A phenylalanine on a β-strand sits in the middle of this site on the target, a HicB-like antitoxin domain-containing protein, with acidic and aromatic loop residues around it.

Target sequence: MRYPVAIEPDTKSTAFGIVVPDLPGCFSAGDTMDEAIANAEEAASAWIDATLDSDQAIPEPSSISDLYKDPDYKGWSFGFINIDPALLSDRVKRVNITLPERVLKRLDLLAKKSGETRSGMIASLTLKAQKQTDHRSAVMI

Starting nanobody: QLQLVESGGGLVQAGGSMRLSCAASRNIRLVAMGWHRQAPGKQRELVAKIFLSTPEYADSVKGRFTISRDNTKNTVYLQMNSLKVEDTAVYYCAALRLRSMQVYWGQGTQVTVSS

Backbone model:
């Protein structure tokens, strides 16, 4: 899934600011273009996760040519970000994993304390770790 | 450093209108601007935000509040119509500079809606 992005014009600094116009409030920045794009993909993924958690529809990507014509972005540069569709899917998949016995015992203890299944605990821990990363790359005023 | 000063708060009867202003110390053209509020005993919540010409509103204020900006005056406004007692809060102006991802807050202005 690809979303068009607008890249802030800058002749005075090495920093790059990025806006995802289809995802209101989704901003990012980076010291290099590669960093700024990677941060924008992470911010957009977090934005979409929060929107899905609120049972709201995900905005469809606009045409980049609509951004070219928008007077608000006069003088801006444009590009695309990619979002892995699997990150947006709630489909359940059966997987086989191998863990050290000591780690598996700790996982099962955490699951029991939380009233969750082993699989539920893995999902909860993964989402918790993702939310800590989101404090760095996704900013909502 | 960006400084924000809110004004326009006060006492108003339910059903009334009020306009808040947020004066910025620097140019705000490429700055994301917003209004948040905090009622007594509650967490601060987003009310409205604007970037360039695109506004966004919390569901609780849609149709009643309008955010706007005047870049020549470096000022953001919140027009509040059809005010309810539930709108009583301290209103804070917020700004985000994209390049730094730095967030700046004003001191807040009290809005009190009486029945």
């Amino acid at each position: 899934m690809r979303y068009p992005v607008a890249i802030e014009p800058d002749t005075k600094s090495t920093a790059f600011g990025i806006v995802v116009p289809d995802l209101p409030g989704c901003f990012s920045a980076g010291d290099t273009m590669d960093e700024a794009i990677a941060n924008a993909e992470e911010a957009a993924s977090a934005w979409i996760d929060a929107t899905l958690d609120s049972d709201q529809a995900i905005p469809e990507p606009s045409s980049i040519s609509d951004l070219y014509k928008d007077p608000d972005y006069k003088g801006w540069s444009f590009g695309f970000i990619n979002i892995d569709p699997a990150l947006l899917s709630d489909r359940v998949k059966r997987v086989n994993i191998t863990l050290p016995e000591r780690v598996l015992k700790r996982l099962d203890l955490l699951a029991k304390k939380s009233g969750e299944t082993r699989s539920g605990m893995i999902a909860s821990l993964t989402l918790k770790a993702q939310k800590q990363t989101d404090h760095r790359s996704a900013v909502m005023i | 450093q960006l400084q924000l000063v809110e004004s326009g708060g006060g006492l108003v009867q339910a059903g009334g209108s009020m306009r808040l202003s947020c004066a910025a110390s620097r140019n705000i053209r490429l700055v994301a601007m917003g209004w948040h509020r905090q009622a007594p005993g509650k967490q601060r919540e987003l009310v409205a935000k604007i970037f360039l010409s695109t506004p966004e509103y919390a569901d609780s204020v849609k149709g009643r509040f309008t955010i706007s900006r005047d870049n020549t005056k470096n000022t953001v406004y919140l027009q509040m119509n059809s005010l309810k007692v539930e709108d009583t809060a301290v209103y804070y102006c917020a700004a985000l500079r994209l390049r730094s991802m730095q967030v700046y807050w004003g001191q807040g202005t009290q809005v009190t809606v009486s029945s």

All structures and binding effects were computed rather than measured. Numbering is sequential along each chain, not by an antibody scheme.

At the start, binder Ala32, Phe51, Leu96, Leu98 and Met101 gathered around that phenylalanine, target Phe27. To either side, CDR2 Ser53 hydrogen-bonded to target Asp72, and CDR3 Arg99 formed a salt bridge with target Glu8.

## Trial 1: F51D/L98T

In silico, F51D/L98T sharply lowered affinity relative to the starting design. Binder Phe51 had lain against target Val19, Phe27 and Trp76, with binder Leu98 also meeting Phe27. No reliable pose emerged, probably because smaller, polar side chains suited this greasy patch poorly.

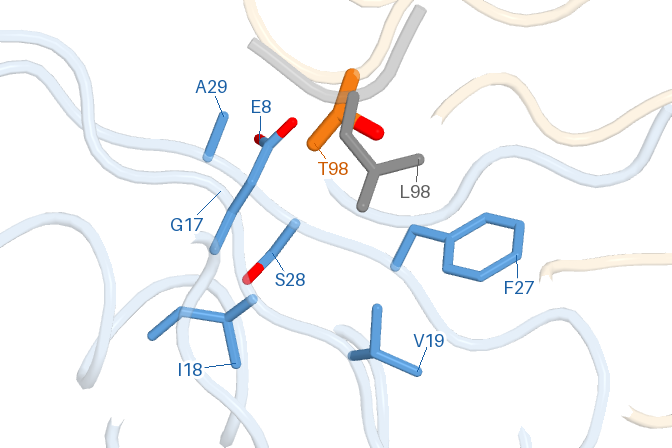
L98T is overlaid on the earlier pose near target Val19 and Phe27, with the old side chain gray, the new one orange and target residues blue. In every panel, a dashed line is a polar contact in that particular model; the description keeps to bonds found in a majority of the models.

## Trial 2: R97V

For the binder carrying R97V, predicted association was favored over the starting design. Neither side chain at this CDR3 position held a steady target contact, although binder Lys49 now reached target Ile141. The effect was presumably indirect, perhaps with β-branched valine steadying the loop. This variant became the current lead.

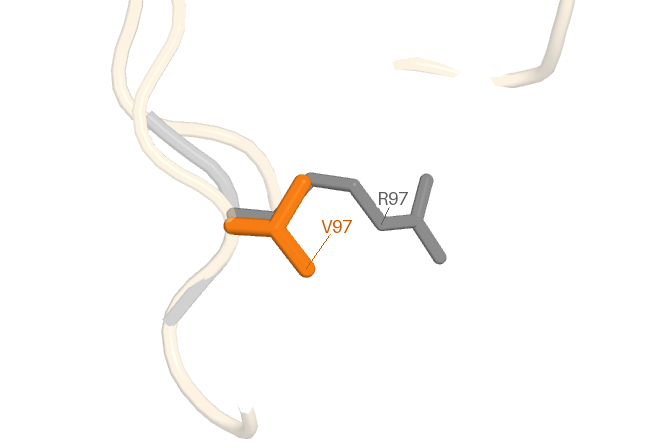
R97V is shown with no target residue close enough to draw.

## Trial 3: V97D

The V97D variant was predicted to bind far worse than the current lead. Binder Val97 had no lasting target contact to lose, yet with aspartate the nanobody could not be placed with confidence. A short, charged side chain may have disturbed the shape of CDR3.

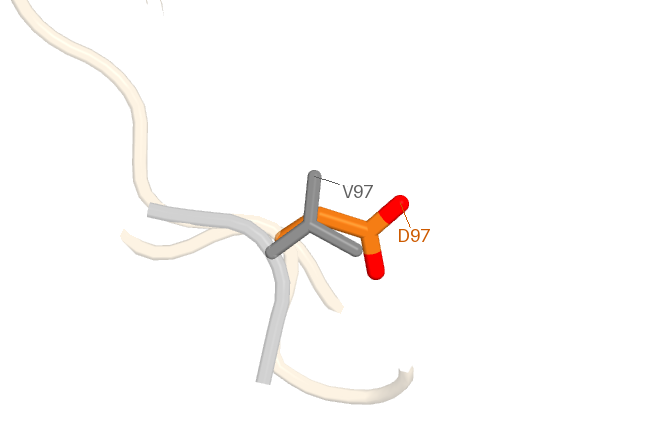
V97D is overlaid on the earlier pose, with no target residue near enough to draw.

## Trial 4: A94M/M101V

According to the structural model, A94M/M101V decreased binding. In CDR3, Ala94 had touched target Ile141, and Met101 had rested on target Phe27 and Ser28. The new pose was uncertain, and either crowding at 94 or lost reach at 101 could have been responsible.

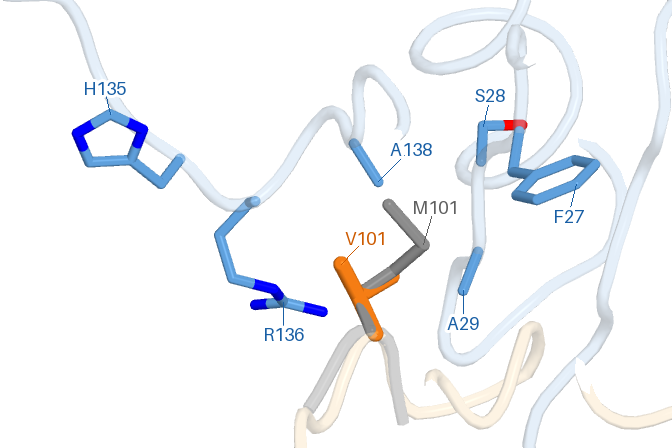
M101V is shown beside target Phe27, Ser28 and Ala29.

## Trial 5: S53P

In silico, S53P lowered affinity for the target. Binder Ser53 had hydrogen-bonded to target Asp72 through both backbone and side chain. Proline has neither an amide hydrogen nor a hydroxyl to offer a carboxylate, which may explain why no convincing complex emerged.

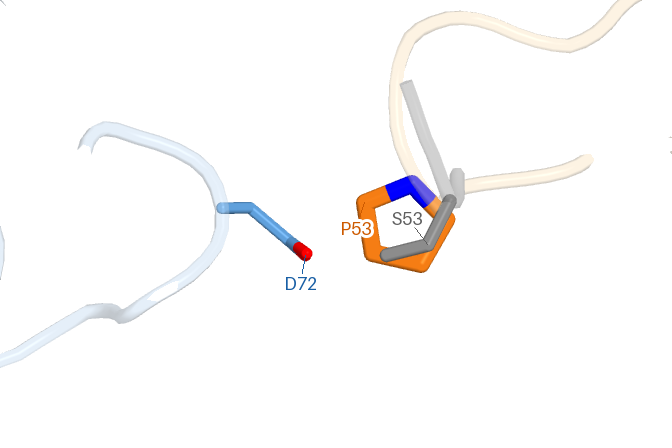
S53P is shown next to target Asp72.

## Trial 6: F51Y/L98W

With F51Y/L98W, predicted association was strongly disfavored relative to the current lead. Binder Phe51 and Leu98 had both leaned on target Phe27, with Leu98 also meeting target Glu8. The variant had no dependable pose, suggesting little tolerance for the added hydroxyl, the bulky indole or both.

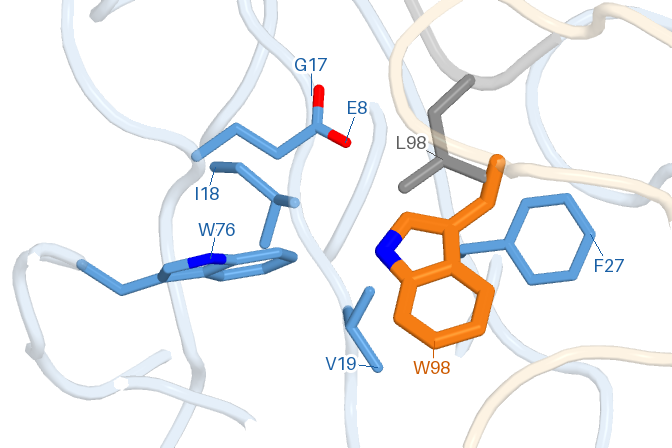
L98W is shown among target Glu8, Val19, Phe27 and Trp76.

## Trial 7: L52W/M101Y

As for L52W/M101Y, the prediction was much weaker binding. CDR2 Leu52 had fitted against target Asp72 and Tyr73, and CDR3 Met101 against target Phe27 and Ser28. Large, rigid rings may not have fitted where flexible chains had, but the pose was too uncertain to tell.

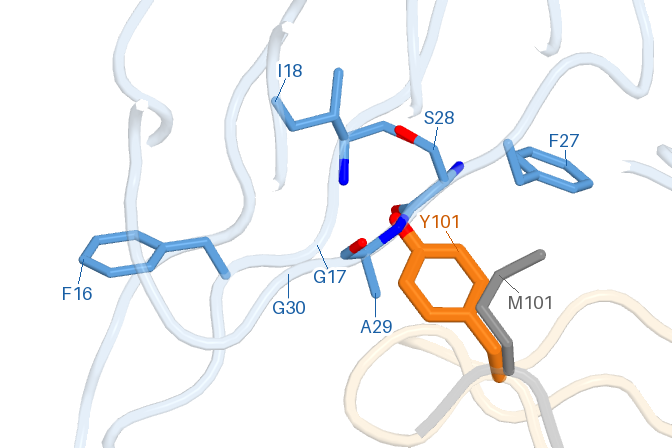
M101Y is overlaid on the earlier pose near target Phe27, Ser28 and Ala29.

## Trial 8: F51V/R99Y

In the model, F51V/R99Y greatly decreased binding. Binder Arg99 had paired with target Glu8 and hydrogen-bonded to the backbone of target Pro9. Tyrosine removed that charge, while valine at 51 offered less surface to the hydrophobic patch. Either could account for the lack of a settled pose.

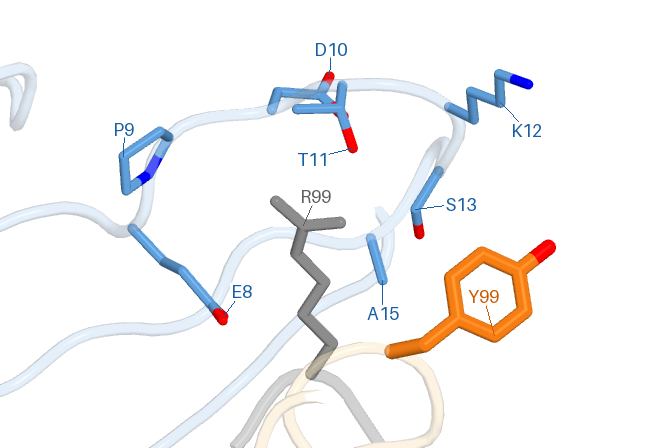
R99Y is overlaid on the earlier pose beside target Glu8, Pro9 and Ser13.

## Trial 9: E56R/R99N

Computed affinity fell steeply with E56R/R99N. CDR2 Glu56 had only grazed target Pro24, whereas binder Arg99 had made a salt bridge that short, neutral asparagine cannot. That loss seemed the likelier cause, but no trustworthy pose emerged and the charge reversal at 56 was not tested alone.

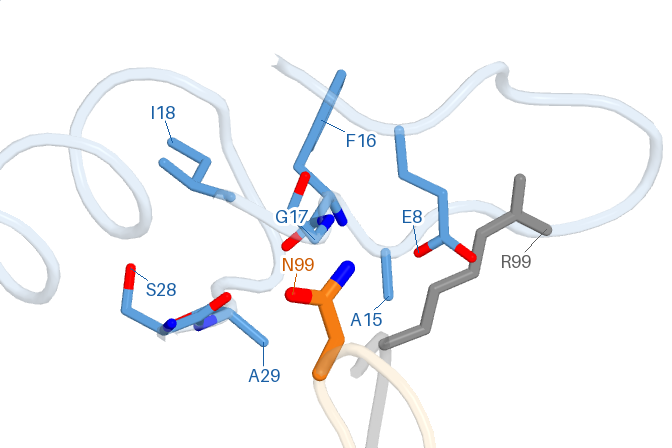
R99N is overlaid on the earlier pose near target Glu8 and Ala15.

## Trial 10: L30F/A32F

For the binder carrying L30F/A32F, modelled association was on par with the current lead. In CDR1, Phe30 kept target Glu8 and Trp76 and added Pro9, while Phe32 stayed on target Phe27. However, binder Phe51 left Phe27 and binder Met101 left target Ser28. The extra bulk apparently just traded contacts, and neither mutation was kept.

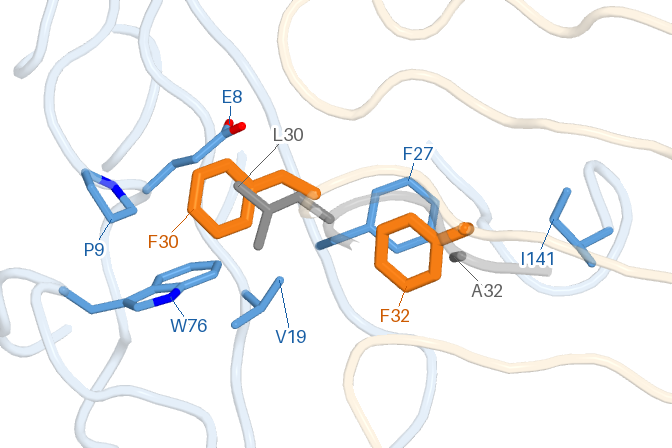
L30F/A32F is shown with target Glu8, Pro9, Phe27 and Trp76.

## Trial 11: V97G/R99K

The V97G/R99K variant was expected to bind far worse. It had no well-defined pose to show whether lysine could replace binder Arg99 against target Glu8 and Pro9. Glycine at 97 may have loosened CDR3, though this pair alone could not apportion the loss.

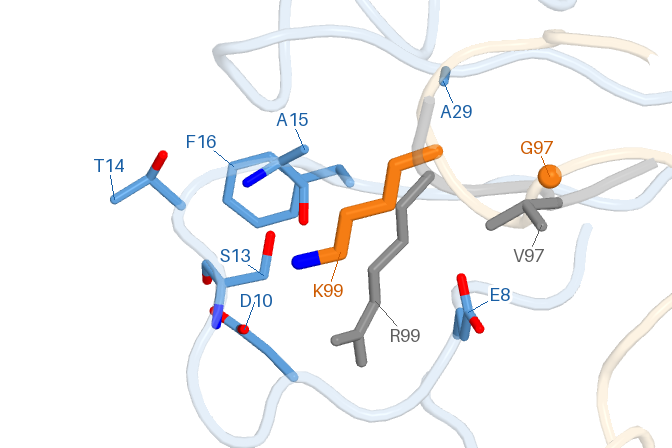
V97G/R99K is overlaid on the earlier pose near target Glu8, Ser13 and Ala15.

## Trial 12: A32L/Q102E

According to the structural model, A32L/Q102E left binding essentially unaffected. Binder Leu32 retained target Phe27 and reached Ile141, perhaps offset by binder Phe51 slipping off target Trp76. CDR3 position 102 made no steady contact before or after. The current lead stood.

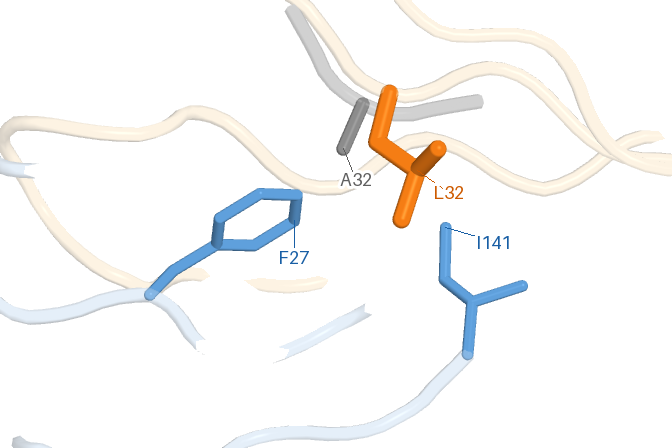
A32L is shown beside target Phe27 and Ile141.

## Trial 13: F51Y/L52D

In silico, F51Y/L52D lowered affinity drastically. Between them, binder Phe51 and Leu52 had covered target Val19, Phe27, Asp72, Tyr73 and Trp76, but the variant found no clear placement. Aspartate may have been repelled by target Asp72, and the tyrosine hydroxyl may have been costly to bury.

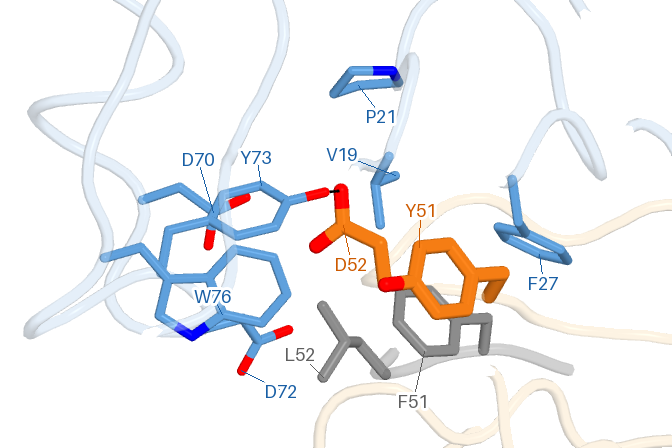
F51Y/L52D is shown with target Val19, Phe27, Asp72 and Tyr73.

## Trial 14: V31P/E56D

With V31P/E56D, predicted association was strongly favored over the current lead. CDR1 Val31 had made no stable contact, but Pro31 settled against target Trp76, while binder position 56 lost its faint touch on target Pro24. Trp76 also gained binder Leu52 in place of Leu30 and Phe51, and Phe51 picked up target Tyr73.

Proline stiffens a loop and sits well on an indole, making it the plausible contributor, though it was not isolated. Both mutations were carried forward.

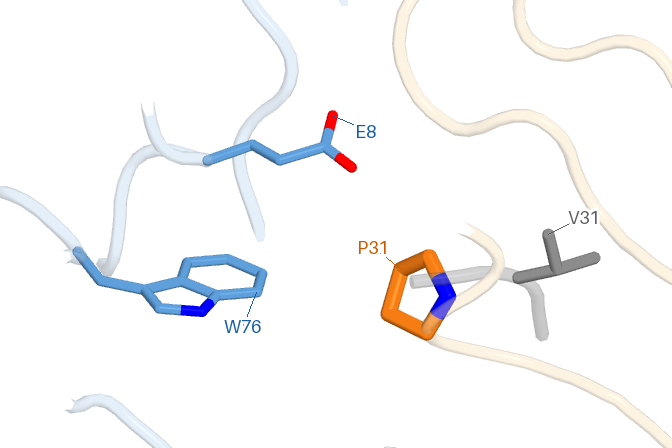
V31P is shown beside target Glu8 and Trp76.

## Trial 15: L52P/S53L

For L52P/S53L, the prediction was far poorer binding. Binder Leu52 had nestled among target Asp72, Tyr73 and Trp76, with binder Ser53 bonded to Asp72. No credible pose remained. Proline may have distorted CDR2, and leucine had no hydroxyl for the carboxylate.

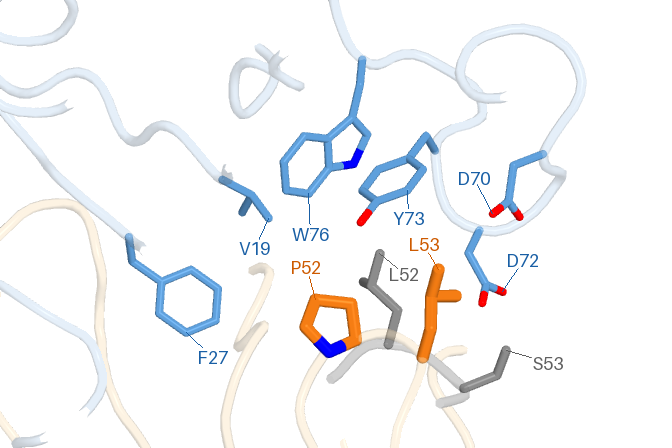
L52P/S53L is shown near target Asp72, Tyr73 and Trp76.

## Trial 16: S53N

In the model, S53N severely decreased binding. Binder Asn53 merely brushed target Asp72, without serine's hydrogen bonds. Binder Ala32, Phe51 and Leu52 lost target Phe27, Tyr73 and Asp72, respectively. New contacts from binder Arg29 to target Asp72 and Trp76, and binder Pro31 to target Val19, did not compensate. Polarity alone seemed insufficient without serine's compact geometry.

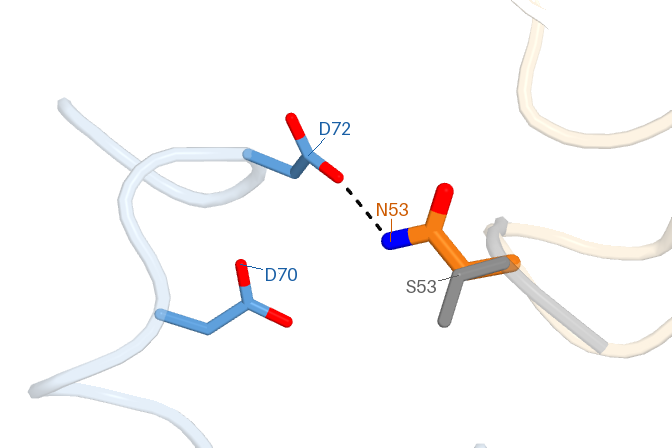
S53N is shown near target Asp70 and Asp72, with the old binder overlaid on the new pose.

## Trial 17: L98I/R99K

In silico, L98I/R99K raised affinity for the target. Binder Ile98 kept target Glu8, Gly17 and Phe27 but let go of Trp76. Binder Lys99 gave up arginine's salt bridge and its bonds to the backbone of target Glu8 and Ala15. It still lay against both residues, kept the bond to target Pro9 and added one to Thr11.

The contacts did not clearly explain the gain, but lysine's acceptance here suggested that glycine had been the trouble in trial 11. Both mutations joined the current lead.

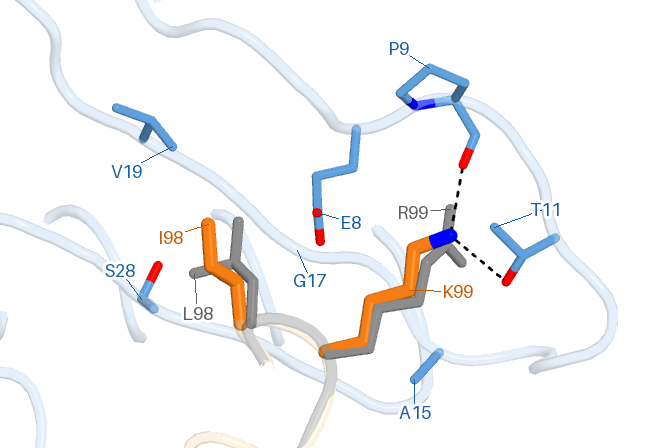
L98I/R99K is shown with target Glu8, Pro9, Thr11, Ala15 and Gly17.

## Trial 18: F51I/L96I

For the binder carrying F51I/L96I, computed association was disfavored relative to the current lead. Binder Ile51 kept target Phe27 but exchanged Val19 and Tyr73 for Pro24, while binder Ile96 held Phe27 and added target Ile141. Losing the span of the phenyl ring was the likelier cost. Neither mutation was kept.

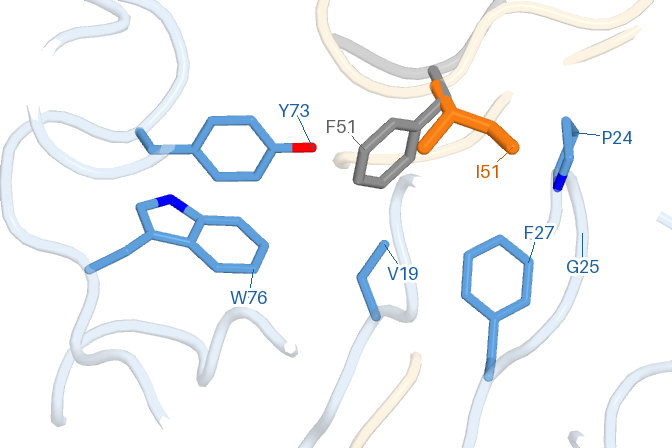
F51I is shown among target Val19, Pro24, Phe27 and Tyr73.

## What the target wants

The best design came from trial 17. It carried V31P/E56D/R97V/L98I/R99K and was predicted to bind far better than the start, with a confidently modelled interface.

Final sequence: QLQLVESGGGLVQAGGSMRLSCAASRNIRLPAMGWHRQAPGKQRELVAKIFLSTPDYADSVKGRFTISRDNTKNTVYLQMNSLKVEDTAVYYCAALVIKSMQVYWGQGTQVTVSS

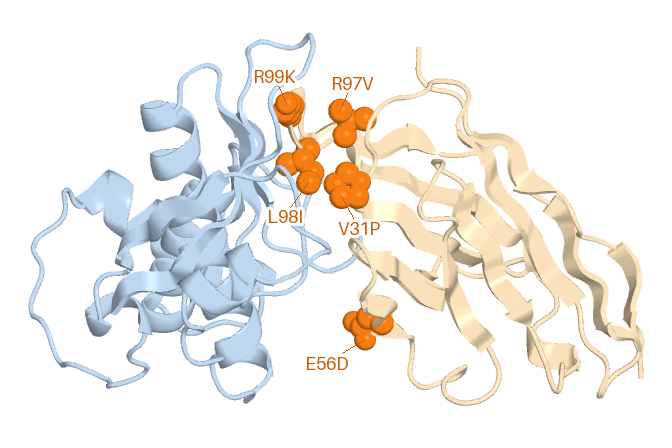
The final complex is shown with the target pale blue, the binder pale orange and side chains that differ from the start as orange spheres.

The predictions favored a hydrophobic cluster around target Phe27, built from binder Phe51 and the medium-sized side chains of Leu96, Ile98 and Met101. Beside it, they favored binder Pro31 and Leu52 against target Trp76, and a small hydrogen-bond donor, Ser53, facing target Asp72. Binder position 99 did best with a long, positive side chain reaching the target loop around Glu8 and Pro9, though a salt bridge was not required. Valine was preferred at binder 97 despite making no steady contact.

Extra bulk at binder 30 and 32 brought no predicted gain. The clearest things to avoid were proline or asparagine at 53 and aspartate at 97. With less certainty, because the mutations came in pairs, the predictions also argued against replacing Phe51 or Leu52, putting large aromatics at 98 or 101, using glycine at 97 and removing the charge at 99.